The target was a metal-dependent transcriptional regulator from Actinomycetota: MEERMGAVKGSSPKTSKGTLGKDQFGEYLKHILRLEHVSSPVSTSALSESMKVAPSTVTDMLKRLAGKKLINYVPYHGITLTPEGEKLAVKAIRRHRIVERFLTDMLGFEWHEAHEEALLFENDISDEVERRLYSALNRPKVCPHGYPIPTKVEDVLVEEVTLYSLEPGEQAEVMSVKDDDPEMLRFMASLGIKPGVKVKVEVKDPFKGPMQTMVGKQKRTVGWHLANAVFVKKLR

The starting binder was a nanobody (VHH): QLQLVESGGGLVQAGGSLRLSCTASGSSDNAGWFRQGPGKEREFVAVILKVADFKYYVDSVKGRFTISRDNAKNTLYLQMNSLKSEDTAVYYCAAFKTGEEIQRYWGKGTRVTVSS

Folding the sequences together gives this model.
Amino acid sequence: MEERMGAVKGSSPKTSKGTLGKDQFGEYLKHILRLEHVSSPVSTSALSESMKVAPSTVTDMLKRLAGKKLINYVPYHGITLTPEGEKLAVKAIRRHRIVERFLTDMLGFEWHEAHEEALLFENDISDEVERRLYSALNRPKVCPHGYPIPTKVEDVLVEEVTLYSLEPGEQAEVMSVKDDDPEMLRFMASLGIKPGVKVKVEVKDPFKGPMQTMVGKQKRTVGWHLANAVFVKKLR
Amino acid sequence: QLQLVESGGGLVQAGGSLRLSCTASGSSDNAGWFRQGPGKEREFVAVILKVADFKYYVDSVKGRFTISRDNAKNTLYLQMNSLKSEDTAVYYCAAFKTGEEIQRYWGKGTRVTVSS
């Protein structure tokens, strides 16, 4: 396992190595697509917070994206993606998830390291390299965190059922997990929670209390925050 | 079964250079180097991919190490310059085969010791 140097709170694509001379459009478009799914149009402040980038930097990039006709940006009215912007967002998400699989499956990175390492690396990859990686990985269908490797926007905008939404006695398979908190991912791994694992809720305490949950064959106490970061498909 | 044999390890002073070689019993599209330092887990060092000889390095060796290969000889190289004491490790050659799962084939390792 390799310790990541330079990964600090607040680091962003603008502080990455020489790829700043290349467009950072993909990173912004990925965040806009995700936020747009939750609440459209996307506010500048929501984007600034999501990317952990100063508002002035965000505004400068939005003007560039609008100039390239990748977003519709009207001051005081927020941001939406154009059809071309959406295509590029999906392409950027696809590359990110392929790079994550490369890092975990070939290079031995842990899944809690994969997201941030992919952000540093993916902008150095051409379309041809991406295609060859995808083939070498045997055309994976999902990233290490369980999300589809998309070819169209519908692959990105899946409906999610949380582990927390299960009732006592219900069983499910873990499909995906939130990938934006390395500490949470490390903790999930310590409990055996990962895509493909079967879970069964046995007891659910009230008032956002913990859940007594079978994770595979192991009994675990799963807190409210973690249970809402795990997405499942109910089994009969 | 792909067999990998490393050579070129040894004792070297800090700041010095070594070149590791790995000869494979057959061809492989993707290959790389890993290392295991004293008391540490095996860690990634460098990889070279068939497509455009794309190369990727762990941050601690960027600018100092160079991976290359000679496909005609089924040989992978790691040129290690400006060596530091923290580069002391057993270096392993790896080859990657495609299939249902990616199979990693390992050599037996070659020891590199960097003295101060």
């Amino acid at each position: 396992m390799e310790e990541r140097m330079g990964a600090v709170k607040g680091s962003s694509p603008k502080t990455s190595k020489g790829t700043l001379g290349k467009d950072q459009f993909g990173e912004y478009l990925k965040h806009i697509l995700r936020l747009e799914h939750v609440s459209s149009p996307v506010s500048t402040s929501a984007l600034s917070e999501s990317m952990k980038v100063a508002p002035s930097t965000v505004t400068d990039m939005l003007k560039r994206l609008a100039g390239k006709k990748l977003i519709n940006y009207v001051p005081y009215h927020g941001i939406t993606l154009t059809p071309e912007g959406e295509k590029l967002a999906v392409k950027a998400i696809r590359r990110h998830r392929i790079v994550e699989r490369f890092l975990t499956d070939m290079l031995g990175f842990e899944w809690h390291e994969a997201h941030e390492e992919a952000l540093l690396f993916e902008n150095d990859i051409s379309d041809e390299v991406e295609r060859r990686l995808y083939s070498a990985l045997n055309r994976p269908k999902v990233c290490p965190h369980g999300y589809p490797i998309p070819t169209k926007v519908e692959d990105v905008l899946v409906e999610e059922v949380t582990l927390y939404s299960l009732e006592p006695g219900e069983q499910a398979e873990v499909m995906s997990v939130k990938d934006d908190d390395p500490e949470m991912l490390r903790f999930m791994a310590s409990l055996g929670i990962k895509p493909g694992v079967k879970v069964k809720v046995e007891v659910k305490d009230p008032f956002k209390g913990p859940m007594q949950t079978m994770v595979g064959k192991q009994k675990r106490t799963v807190g409210w925050h973690l249970a809402n970061a795990v997405f499942v498909k109910k089994l009969r | 079964q792909l067999q990998l044999v490393e050579s070129g390890g040894g004792l070297v002073q800090a700041g010095g250079s070594l070149r590791l070689s790995c000869t494979a019993s057959g061809s492989s599209d993707n290959a790389g180097w890993f290392r295991q330092g004293p008391g540490k887990e095996r860690e990634f060092v460098a990889v070279i991919l068939k497509v455009a000889d794309f190369k990727y390095y762990v941050d601690s060796v960027k600018g100092r190490f160079t991976i290359s290969r000679d496909n005609a000889k089924n040989t992978l190289y790691l040129q290690m310059n400006s060596l530091k004491s923290e580069d002391t490790a057993v270096y392993y050659c790896a080859a990657f085969k495609t299939g249902e799962e990616i199979q990693r084939y390992w050599g037996k390792g070659t020891r590199v010791t960097v003295s101060s």

The site on the target was mostly helical. Its nonpolar residues included Phe102, Met106, Leu107, Phe121, Val129, Leu133, Ala136 and Leu137, alongside charged ones such as Asp105, Glu117 and Arg132. Loops contributed Met5, Phe109, Ile125 and Asn138.

All structures and binding outcomes described here came from computation, with nothing measured. Residues are numbered sequentially along each chain, not by an antibody scheme. Each variant was compared with the reference, the best design up to that point.

The first variant, G99D in the binder's CDR3 loop, ranked about level with the starting design. Neither could be placed reliably on the target, so there were no contacts by which to judge the added negative charge.

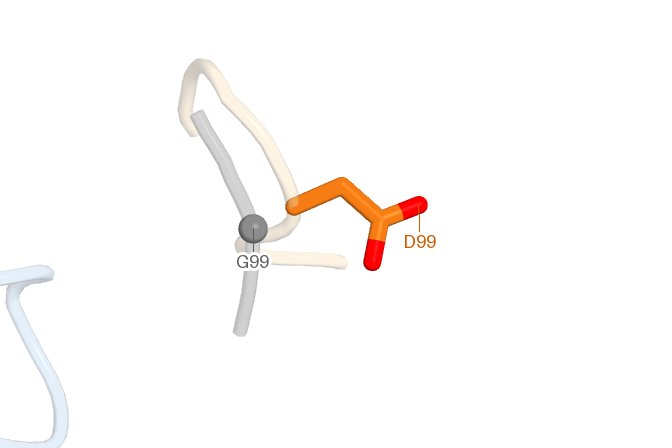
G99D is shown with the old side chain gray and the new one orange; target residues, blue in the close-ups, are too distant to appear here. In every panel, a dashed line is a polar contact in that particular model; the text goes by what most predictions agree on, which may be fewer bonds.

N30V, in the CDR1 region, was predicted to improve binding greatly. The nanobody now took up a well-defined position, with its Val30 against target Met106. Trading a polar amide for a small, branched hydrocarbon probably gave the methionine a more compatible neighbor, one with no hydrogen bonds to lose on leaving water. This variant became the reference.

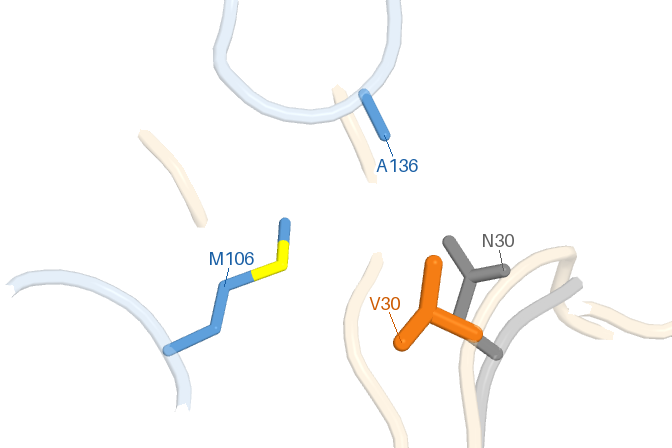
N30V is shown with target Met106 and Ala136.

With L49F, at the start of CDR2, computed binding hardly moved. Binder Leu49 rested against target Leu133, and phenylalanine kept that contact while also reaching target Phe102. Either hydrophobic side chain seemed adequate, and the extra reach brought no evident gain, so leucine stayed.

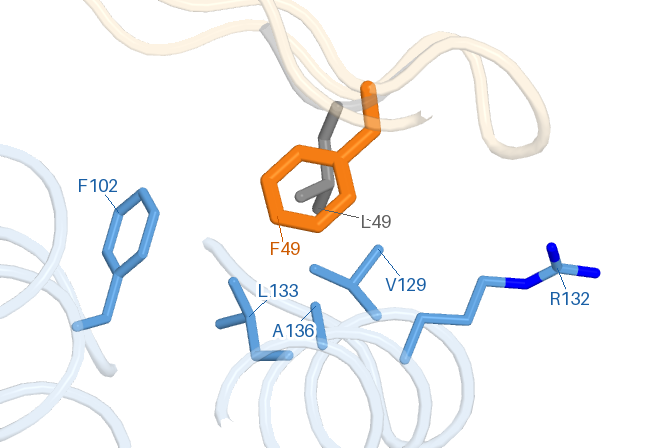
L49F is shown among target Phe102, Val129, Arg132, Leu133 and Ala136.

The CDR3 mutation E101V was computed to be neutral. Binder Glu101 only grazed target Asn138, and valine found no lasting partner. A position so peripheral apparently had little use for either a charge or a hydrophobic group.

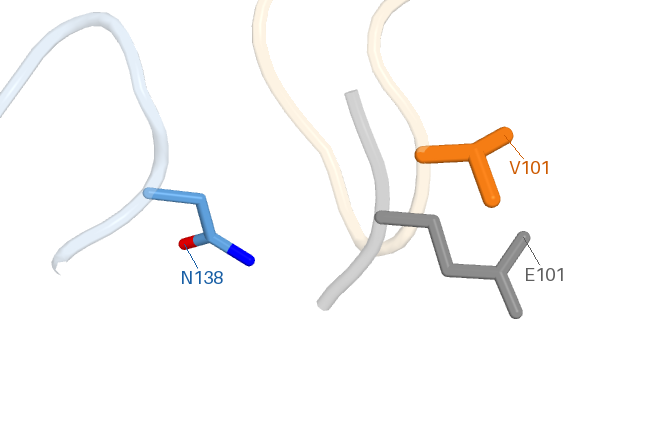
E101V is shown near target Asn138.

F54M, in the CDR2 region, ranked worse than the reference. Binder Phe54 lay against target Phe121, Ile125 and Val129, whereas methionine kept the two aliphatic partners and lost Phe121. The binder shifted, and its Leu49 picked up target Phe102 without making up the difference. A flexible chain was probably a poor substitute for a flat, rigid ring on this surface.

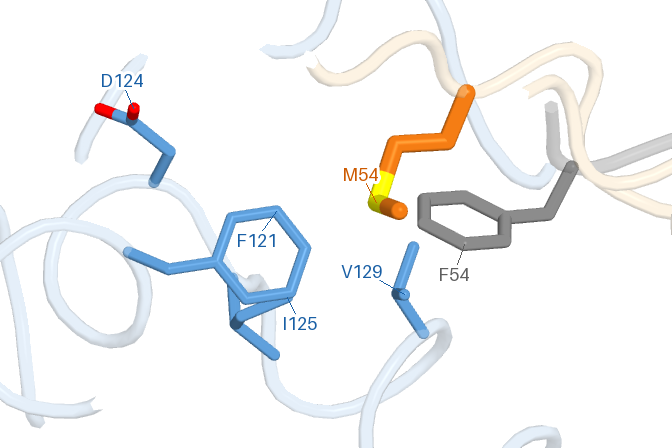
F54M is shown with target Phe121, Asp124, Ile125 and Val129.

Computed binding went up with A31M, next to binder Val30. Neither alanine nor methionine held a steady contact with the target, although binder Phe54 gained one with target Phe102. The larger side chain may have adjusted packing within the nanobody, but the contacts did not establish a cause. The reference became N30V+A31M.

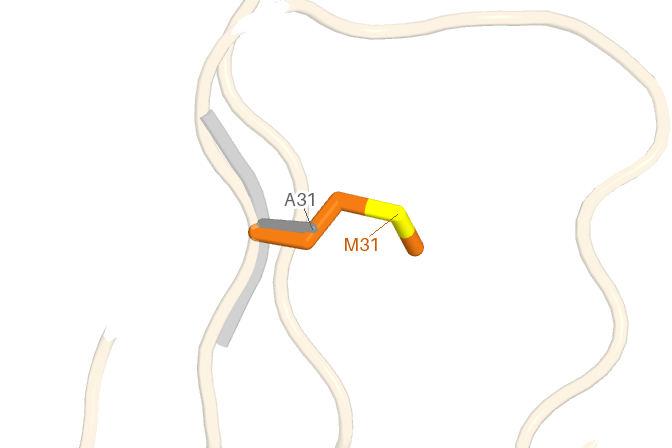
A31M is shown with no target residue close enough to draw.

F54S was predicted to destabilize the complex severely. In the current reference, the binder's ring touched target Phe102 and Val129, while serine retained only Val129 and the pose changed. As with methionine, an aromatic partner was lost, and the small, polar serine presumably left much more of the hydrophobic patch uncovered.

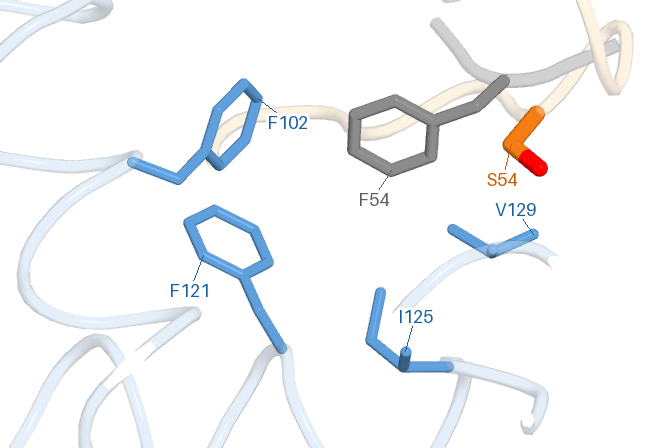
F54S is shown with target Phe102, Phe121, Ile125 and Val129.

Two residues along, Y56I ranked far worse. Binder Tyr56 had contacted target Leu107 and Phe121 and formed a hydrogen bond to target Glu117. Isoleucine touched target Phe102 and Phe121, but its side chain could offer no hydrogen bond. The binder also moved, separating its Phe54 from target Phe102. Tyrosine likely suited this spot because it served nonpolar and charged neighbors at once, though this variant did not separate the value of the ring from that of the hydroxyl.

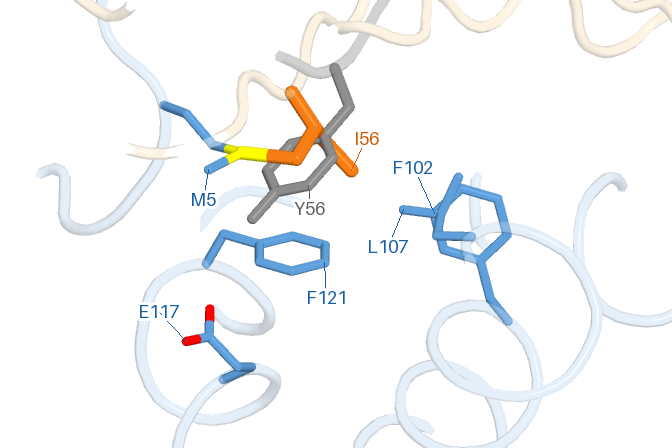
Y56I is shown with target Met5, Phe102, Leu107, Glu117 and Phe121.

Q103E, late in CDR3, left the ranking essentially unchanged. Neither glutamine nor the similarly sized glutamate engaged the target consistently, which may explain why the new charge made no difference.

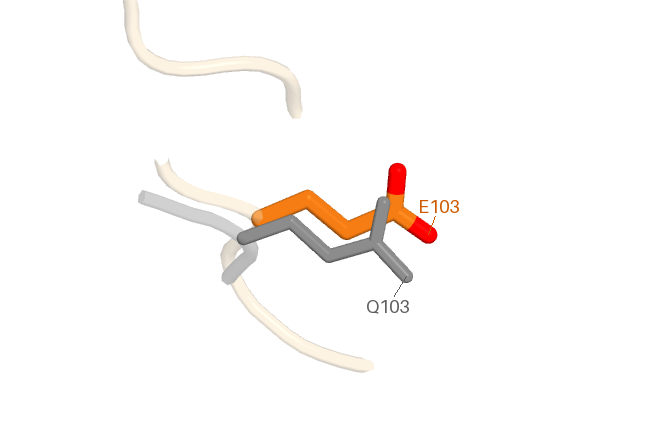
Q103E is shown without target residues, none being nearby.

E100P, also in CDR3, was predicted neither to improve nor to impair binding. The backbone of binder Glu100 had been hydrogen-bonded to target Asn138, while proline merely brushed that residue in an altered pose. The hydrogen bond appeared dispensable, or else the rearrangement offset its loss.

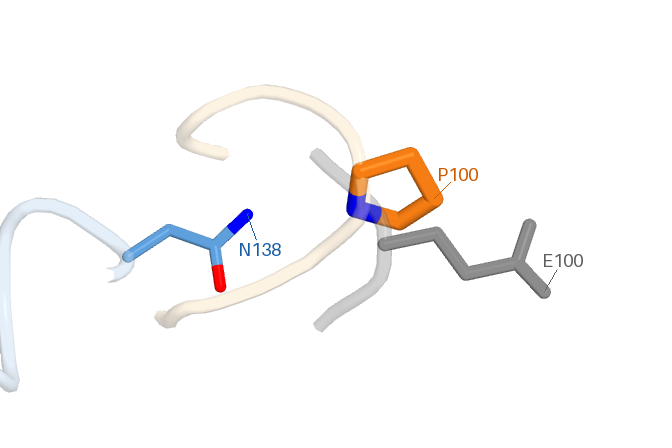
E100P is shown beside target Asn138, with the old binder laid onto the new pose.

At the same position, E100L ranked alongside the reference. Leucine preserved the main-chain hydrogen bond to target Asn138. Taken with the proline result, this suggested that the acidic side chain of binder Glu100 contributed little, and neither replacement was carried forward.

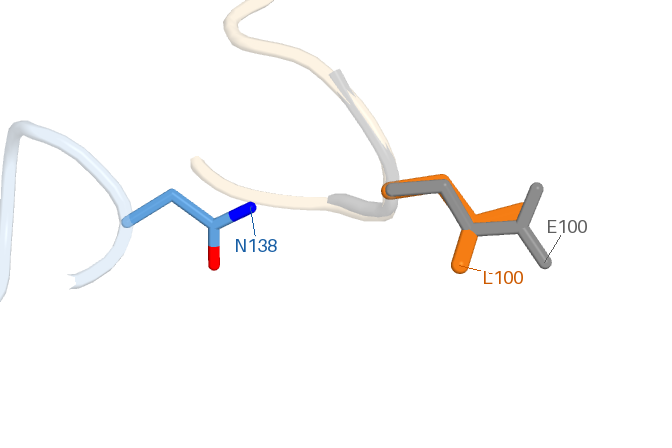
E100L is shown with target Asn138, the old binder superimposed on the new pose.

G99T was computed to be favorable. Binder Gly99 had made a backbone hydrogen bond to target Asn138, which threonine touched only lightly. The pose shifted, and binder Ile102 lost its contact with target Met106. These losses did not explain the gain, though threonine may have helped by restricting a loop that glycine left flexible. The reference became N30V+A31M+G99T.

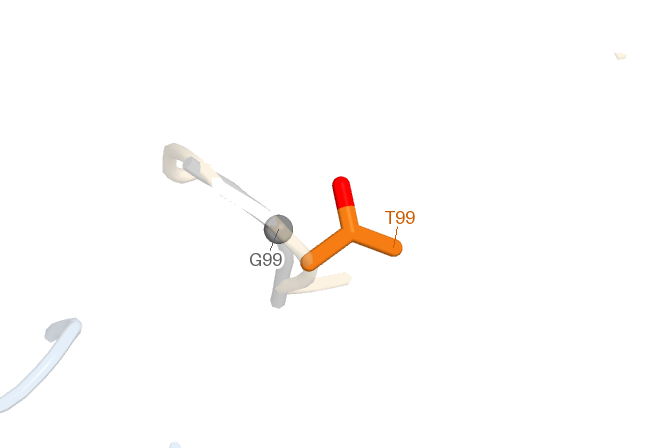
G99T is shown with the old binder laid onto the new pose and no target residue within drawing range.

Computed binding held steady with F96Y, near the start of CDR3. Both rings leaned on target Met106, and tyrosine added a hydrogen bond to that residue's backbone as the binder repositioned. The bond may have only repaid the cost of taking the hydroxyl out of water. Phenylalanine was kept.

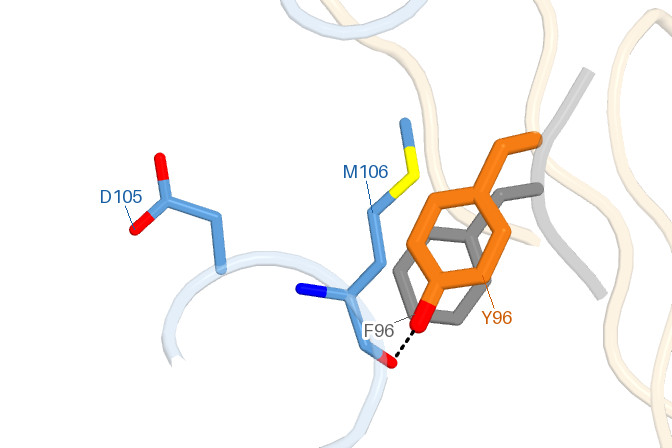
F96Y is shown with target Asp105 and Met106.

V30N, which restored the starting residue, was predicted to impair binding sharply. Where valine had sat firmly against target Met106, asparagine made only glancing contact with it and with target Ala136. In the shifted pose, binder Phe54 lost target Phe102, and binder Thr98 no longer packed against target Asn138. The nonpolar contact at position 30 thus seemed to matter even with the other two mutations present.

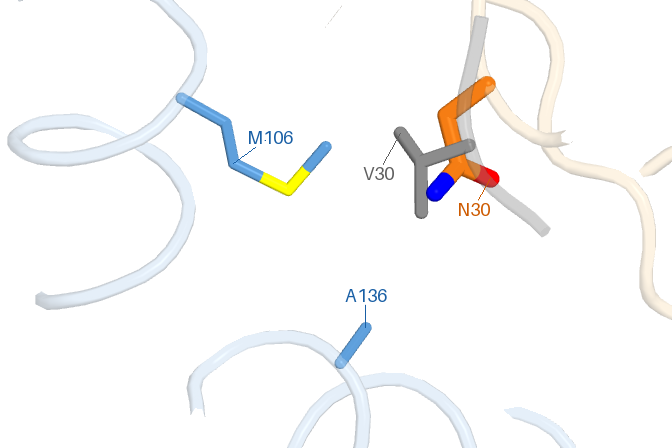
V30N is shown beside target Met106 and Ala136.

The CDR2 mutation D53E made no appreciable difference to the ranking. It kept the charge and lengthened the side chain by one carbon, and neither acid had a persistent partner on the target.

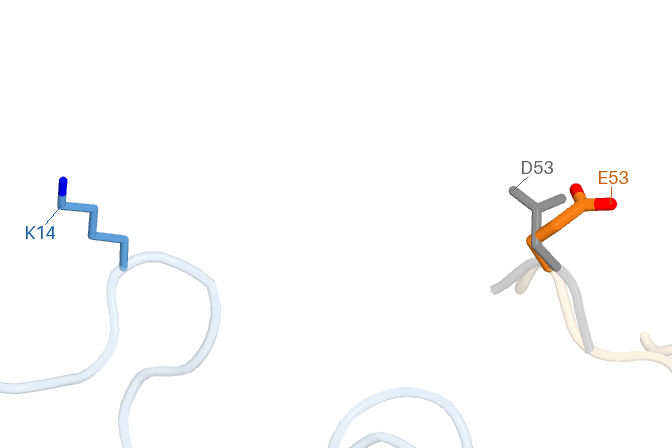
D53E is shown with target Lys14.

The best design overall was N30V+A31M+G99T, which ranked far better than the start and had a confidently predicted interface: QLQLVESGGGLVQAGGSLRLSCTASGSSDVMGWFRQGPGKEREFVAVILKVADFKYYVDSVKGRFTISRDNAKNTLYLQMNSLKSEDTAVYYCAAFKTTEEIQRYWGKGTRVTVSS

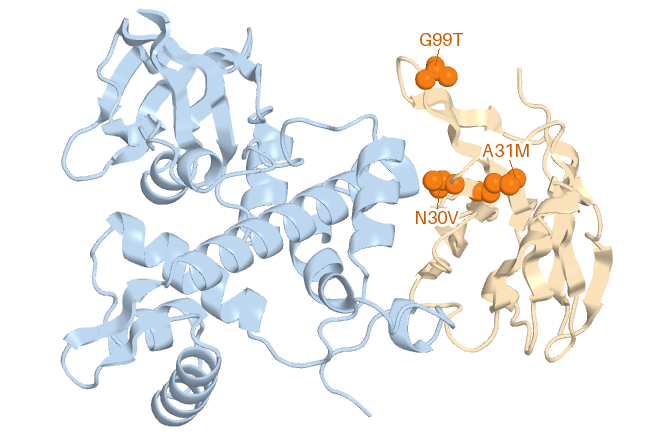
The final complex is shown with the target pale blue, the binder pale orange and the side chains that differ from the start as orange spheres.

The predictions favored a binder that covered the target's hydrophobic helical surface, with the clearest preferences at three binder positions. Position 30 did best with nonpolar valine against target Met106. Position 54 favored an aromatic ring, which in the final model met target Phe102, Phe121, Ile125 and Val129. Position 56 favored tyrosine, touching target Phe121 and hydrogen-bonding to target Glu117. Binder Met31 and Thr99 were also worth keeping, although their benefit seemed indirect.

Around this core, binder Leu49 on target Leu133 and binder Phe96 on target Met106 each tolerated a larger aromatic replacement. Binder Phe34, Phe44 and Val47 gathered around target Leu107, while binder Val51 and Ile102 met target Arg132 and Leu137, respectively. Binder Thr98 hydrogen-bonded to the target backbone at Ala136, and binder Arg104 did so at Asp105. Apart from Leu49 and Phe96, these supporting residues were never varied, so their preferences remained untested.

The changes to avoid, by these predictions, were asparagine at binder position 30 and loss of the aromatic residue at 54 or 56. Altering charge at binder positions 100, 101 and 103 gained nothing, and an added contact or hydrogen bond was not by itself a sign of better computed binding.